# A nanobody against a winged helix-turn-helix regulator

The surface this nanobody covers, on a winged helix-turn-helix transcriptional regulator from Bacteroidales, has three parts: the serine-rich start of one helix, the end of a later helix with the turn that follows, and a loop near the C terminus. All structures and binding outcomes here are computed predictions, with no experiment behind them.

Target sequence: MSSEKNSKKTVSSSKKILELIRHKPAISAAEIAMEIDMSSRGVEKQIKKLREAGIIKRVGADRGGYWEITTKIYK

Starting nanobody: EVQLVESGGGLVQPGRSLTLSCAASGSTISGKVMGWYRQAPGKQRELVAAIIDEDLLYADSVKGRFTISRDNAKNSIYLQMNSLRPEDTALYYCARLKGGSVDDGYWGQGTQVTVSS

In silico complex, binder last:
Amino acid sequence: MSSEKNSKKTVSSSKKILELIRHKPAISAAEIAMEIDMSSRGVEKQIKKLREAGIIKRVGADRGGYWEITTKIYK
Amino acid sequence: EVQLVESGGGLVQPGRSLTLSCAASGSTISGKVMGWYRQAPGKQRELVAAIIDEDLLYADSVKGRFTISRDNAKNSIYLQMNSLRPEDTALYYCARLKGGSVDDGYWGQGTQVTVSS
């Protein structure tokens, strides 16, 4: 068992985005895009869908705001 | 107009399984954010599982016991519920969400799941 990495499941982009938000609630879409190798446009689209599902919401002022996770999602 | 109709609920013993179904009409569910939510007496409604594009998301409380799926040909989503526990007792709702709040969107009337000895 030497070729060891978490080679099992492809982690969904939604789960990756949620994990990044958990660690840095003020993370920007551009930062997320860099971390998960996804376009900024794609990240923004996925974030919109997470908001539609009521999983995250934007909190705070236009500058300095952050994402709040409103539902505990299985990791 | 969009209508969602849940079915498949019932009374079951702990450890058993149920499959919930949600048939949508009035609009395709393809490409939409769809989910299952539940509300137990005295508790707030909570997300159980959601489908966002190809992503399947599950509440921590169902830890690999539940599986959400979509059948576009039948314009339906399903919730396979395995290893049921008394804490899973709730009214289960199918939803198509479109706002930033769980109160926005289209909701079914719910199907009751009761897990009891």

Numbering is sequential along each chain and follows no antibody scheme. The binder's CDR2 loop reaches all three parts, CDR1 and CDR3 meet the later helix, and framework residues cover that helix's end, the turn and the C-terminal loop. Each new design mutates the binder and is compared with the working design, the best so far.

## CDR2 and the two helices

What is the net effect on binding of D to G at position 53?

Prediction: no net effect, so the working design stays. The aspartate lies against target K49 and forms a salt bridge with it, while glycine makes no lasting contact. The bridge seems to be worth little, as is common when water competes for the charges.

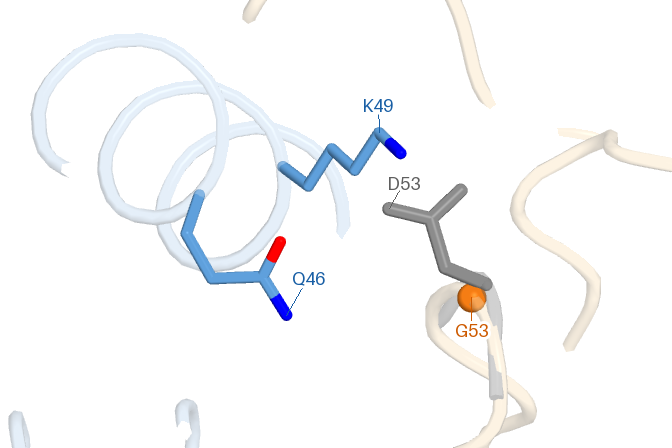
D to G at position 53 near target Q46 and K49, with the old side chain in gray, the new residue in orange and the target in blue. These views use one predicted model apiece and draw its polar contacts as dashes; only those that persist from model to model count as bonds in the text.

True or false: with L to G at position 56, the nanobody binds less tightly than the working design?

Prediction: false; binding is roughly equal, and leucine stays. Leucine only grazes target K15, whereas the glycine backbone hydrogen-bonds to it. Elsewhere, CDR2 gains contacts with target L18, Q46 and I55, but the framework's Y37 loses its bond to target A53, and its L47 leaves target I55 and T71. The gains and losses may cancel.

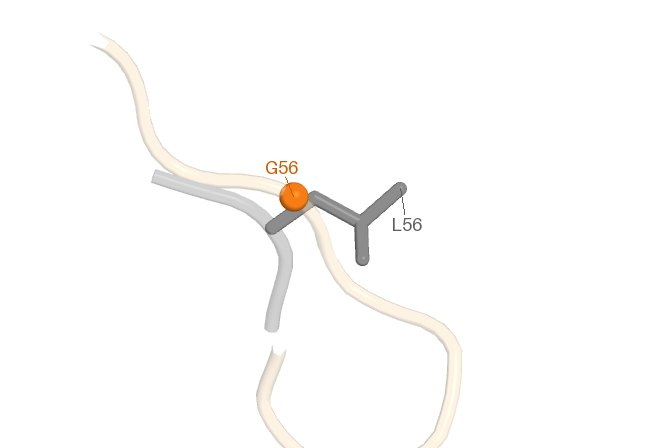
L to G at position 56, with the old binder superimposed on the new pose.

Should we expect L to K at position 57 to boost binding?

Prediction: no, expect a decline. Leucine rests against target S14, K15 and I73, spanning the early helix and the C-terminal loop. With lysine, the nanobody cannot be placed reliably. A charge is probably costly where a hydrophobic side chain was sheltered.

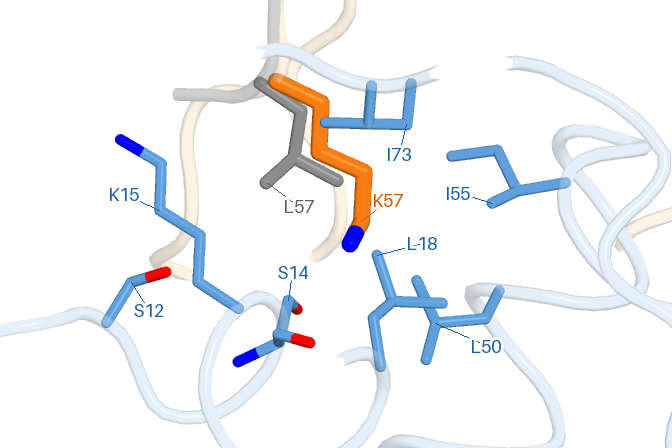
L to K at position 57, overlaid on the earlier pose, with target S14, K15, L18, L50, I55 and I73.

What does D to Q at position 55 do to binding overall?

Prediction: a net loss. Aspartate sits against target S12 and S14, hydrogen-bonding to the S14 backbone and to the S14 and Q46 side chains. The glutamine design has no dependable pose. A short, negative side chain suits the exposed backbone NH groups at the start of a helix, which may be why a longer, neutral one does worse.

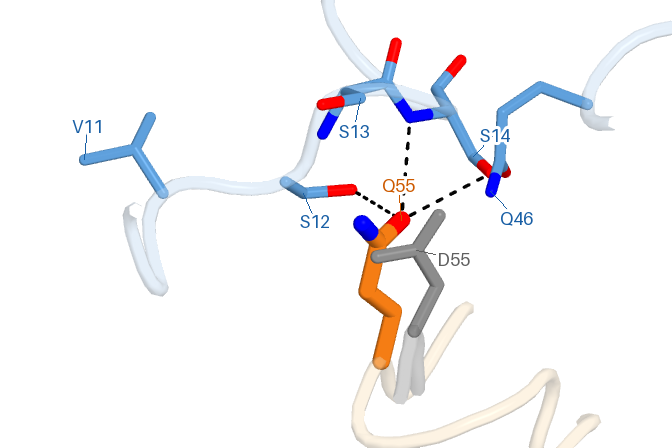
D to Q at position 55, with target V11, S12, S13, S14 and Q46.

True or false: I to F at position 52 weakens binding?

Prediction: true, it binds less tightly. Isoleucine fits against target K49 and L50, while the phenylalanine design's placement is uncertain. Both side chains are hydrophobic, so the likely trouble is the size and shape of the ring.

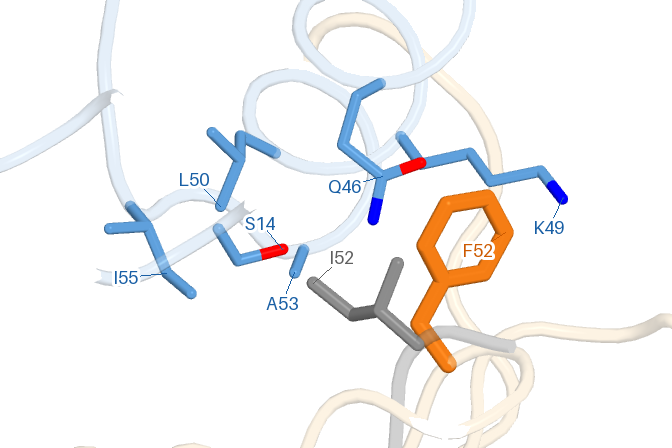
I to F at position 52, overlaid on the earlier pose, with target Q46, K49, L50, A53 and I55.

Is D to H at position 55 likely to strengthen binding?

Prediction: no, a decline is likely. No trustworthy pose emerges to show what becomes of aspartate's hydrogen bonds to target S14 and Q46. Histidine, like glutamine, can form such bonds, so polarity alone appears insufficient. Both replacements add bulk and remove the negative charge, and either change could matter.

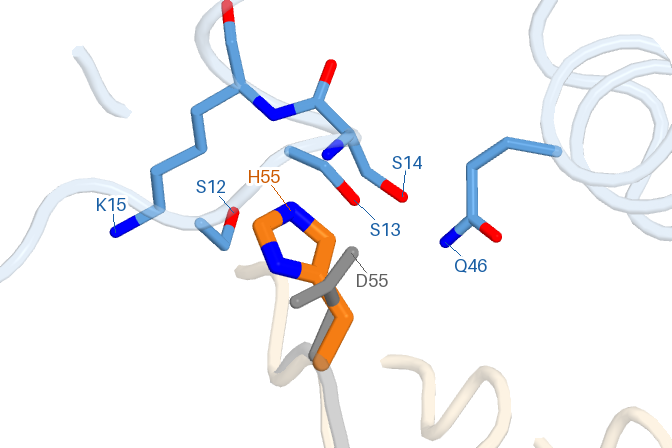
D to H at position 55, overlaid on the earlier pose, with target S12, S13, S14, K15 and Q46.

What is the net effect of D to Y at position 53?

Prediction: a net loss in binding. Tyrosine cannot keep the salt bridge to target K49, and the complex is left poorly defined. Since glycine gives up the same bridge at no cost, the large ring is the more plausible cause.

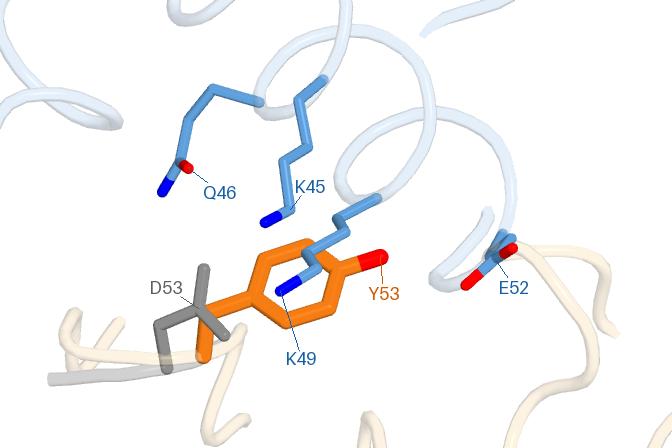
D to Y at position 53, overlaid on the earlier pose, with target K45, Q46, K49 and E52.

## The edges of the interface

True or false: K to R at position 98, in CDR3, loosens binding?

Prediction: false; binding is about the same, and lysine stays. Either side chain only brushes target E52. The mutation preserves the positive charge and adds no firm contact, which fits an unchanged result.

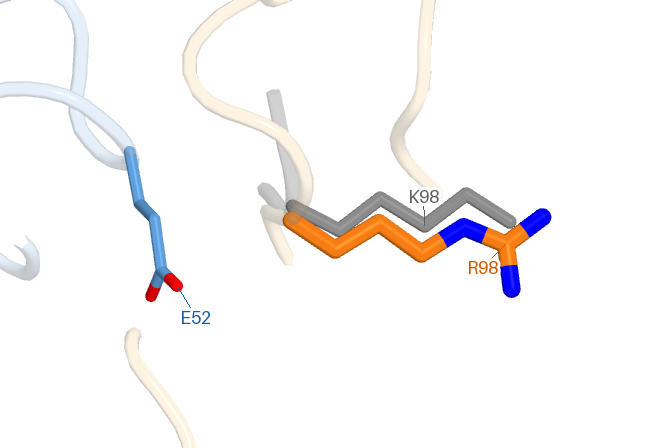
K to R at position 98, with target E52.

Should we expect a boost from Y to N at position 58, in CDR2?

Prediction: yes, a large boost is likely, and this becomes the working design. Before and after, the residue makes a backbone-to-backbone hydrogen bond with target Y74, so the contacts do not explain the gain. Perhaps a smaller side chain lets the two backbones pair more comfortably.

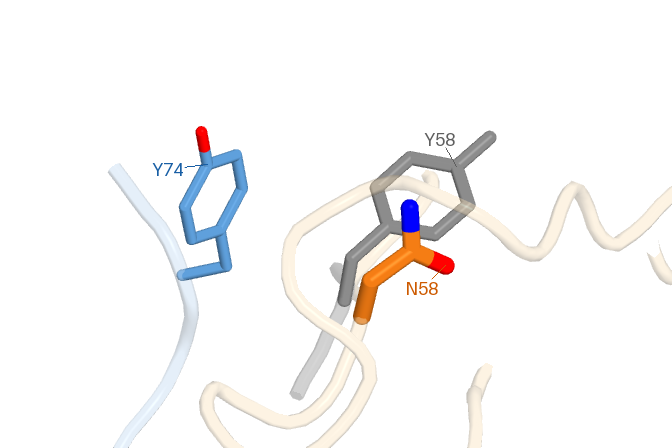
Y to N at position 58, with target Y74.

With N58 in the binder, what is the net effect of S to N at position 101?

Prediction: a large net loss in binding. This CDR3 serine makes only glancing contact with target R51 and E52, yet with asparagine the pose becomes unreliable. Such light contacts do not account for the drop, although the loop's own shape may depend on a small residue here.

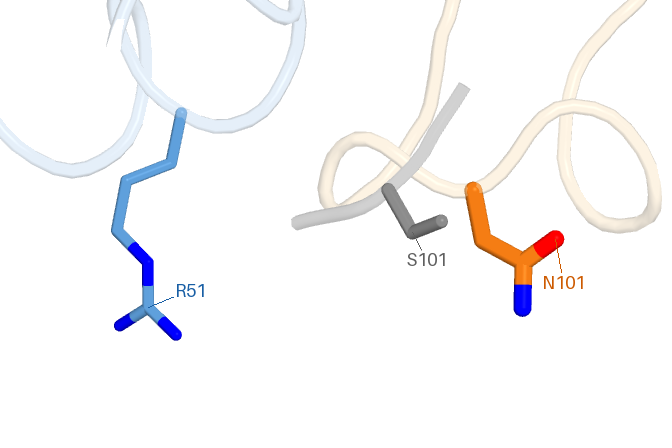
S to N at position 101, with target R51.

## The end of the later helix and the C-terminal loop

True or false: L to P at position 97, in CDR3, makes the nanobody bind less tightly?

Prediction: false; it binds more tightly, and P97 joins N58 in the working design. Proline lies against target E52 just as leucine does, while binder G99 gains a hydrogen bond from its backbone to that of E52. Proline restricts backbone rotation, so it may hold CDR3 in a shape that suits the helix end.

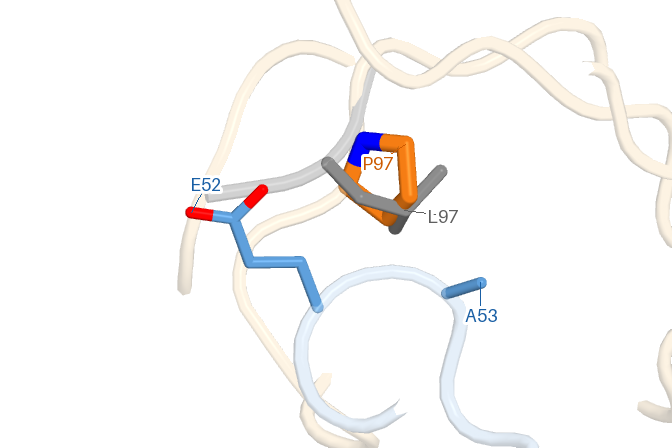
L to P at position 97, with target E52 and A53.

Should V to Y at position 33, in CDR1, improve binding?

Prediction: no, expect a steep decline. Valine nestles against target K49 and A53, and the tyrosine design finds no convincing placement. A compact side chain can sit close to a helix, where tyrosine probably lacks room.

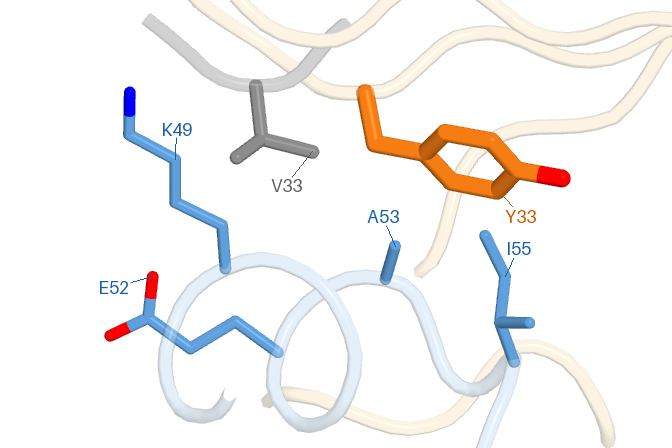
V to Y at position 33, with target K49, E52, A53 and I55.

On balance, how does G to K at position 100, in CDR3, affect binding?

Prediction: no net effect, so glycine stays. Glycine skims target R51 and G54, and lysine holds no consistent contact. The added chain probably points into solvent, where its charge neither helps nor hinders.

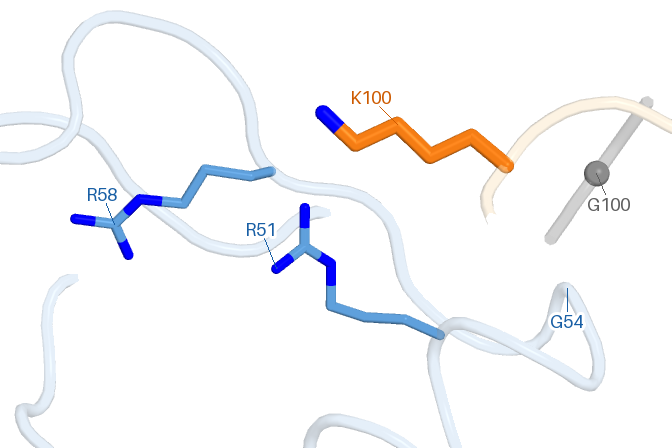
G to K at position 100, with target R51, G54 and R58.

True or false: P to A at position 97 gives weaker binding than the working design?

Prediction: true, it binds less tightly. Alanine still touches target E52, but the backbone bond between that residue and binder G99 disappears. This supports the idea that proline helps by shaping the loop.

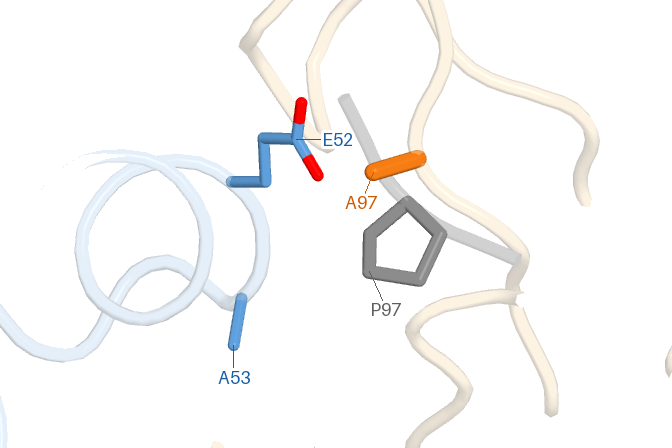
P to A at position 97, with target E52 and A53.

Can we expect tighter binding from A to M at position 59, in CDR2?

Prediction: no, expect a decline. Alanine lightly touches target T71 through Y74. Methionine makes firmer contact with target T71, but binder L57 loses target I73 and binder D60 loses target Y74. The longer side chain may push the target's loop away from these neighbors.

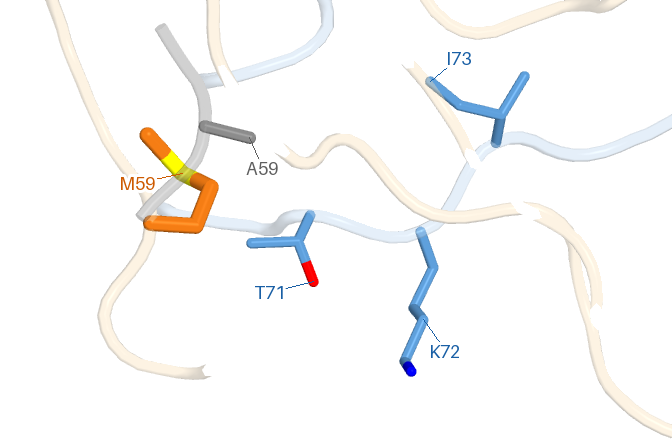
A to M at position 59, with target T71, K72 and I73.

What is the net effect on binding of G to D at position 99, in CDR3?

Prediction: no net effect, and glycine is kept. Aspartate only grazes target R51 and E52, and the backbone bond to E52 passes to binder G100. Meanwhile binder D55 gains a hydrogen bond to target S13, and binder D60 slips off target Y74. The interface seems able to compensate.

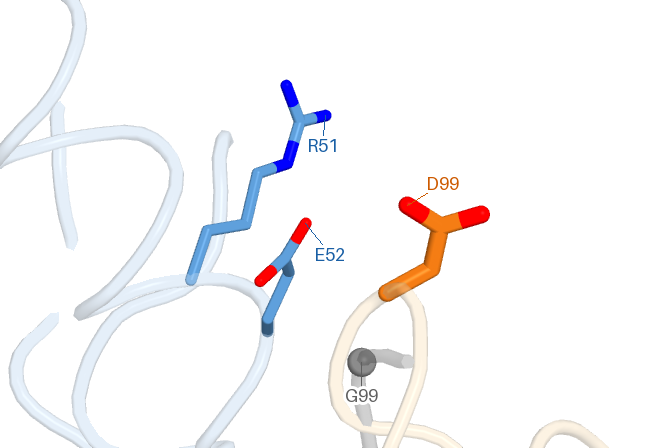
G to D at position 99, with target R51 and E52.

True or false: P to Q at position 97 reduces binding?

Prediction: true, it binds far less tightly. Glutamine rests against target E52 as proline does, so the contacts leave the loss unexplained. Like leucine and alanine, it lacks proline's backbone constraint, and its polar tip may carry a further cost.

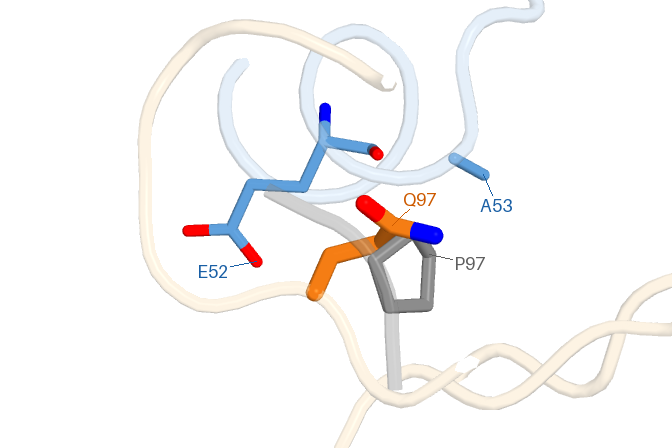
P to Q at position 97, with target E52 and A53.

## The whole interface

The best design carries two mutations, Y to N at position 58 and L to P at position 97. It is predicted to bind far better than the starting nanobody, and its interface is modelled with confidence.

Final nanobody: EVQLVESGGGLVQPGRSLTLSCAASGSTISGKVMGWYRQAPGKQRELVAAIIDEDLLNADSVKGRFTISRDNAKNSIYLQMNSLRPEDTALYYCARPKGGSVDDGYWGQGTQVTVSS

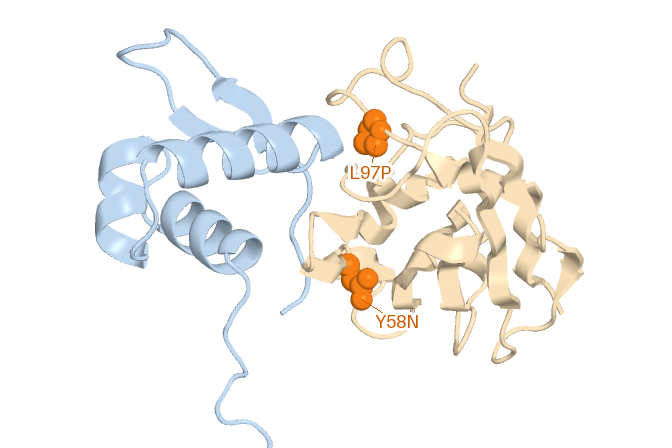
The final complex, with the target in pale blue, the binder in pale orange and the mutated side chains as orange spheres.

What, then, does this target want? Against its helices, the predictions favor aliphatic side chains of modest size: binder V33 on target K49 and A53, binder I52 on target K49 and L50, and binder L57 among target S14, K15 and I73. At the start of the early helix, they favor the binder's short, acidic D55, bonded to target S14.

Backbone hydrogen bonds carry much of the rest. Binder N58 and D60 pair with target Y74 and K72, with asparagine strongly preferred to tyrosine at 58. Binder Y37 and G99 bond to the backbones of target A53 and E52, with proline at binder position 97 apparently shaping CDR3. The framework's L47 and K63 add packing against the target's turn and C-terminal loop.

In the binder, the predictions argue against aromatic rings at 33, 52 and 53, glutamine or histidine at 55, lysine at 57, methionine at 59, asparagine at 101, and giving up proline at 97. They tolerate the mutations tried at 56, 98, 99 and 100, and even glycine at 53, which removes a salt bridge.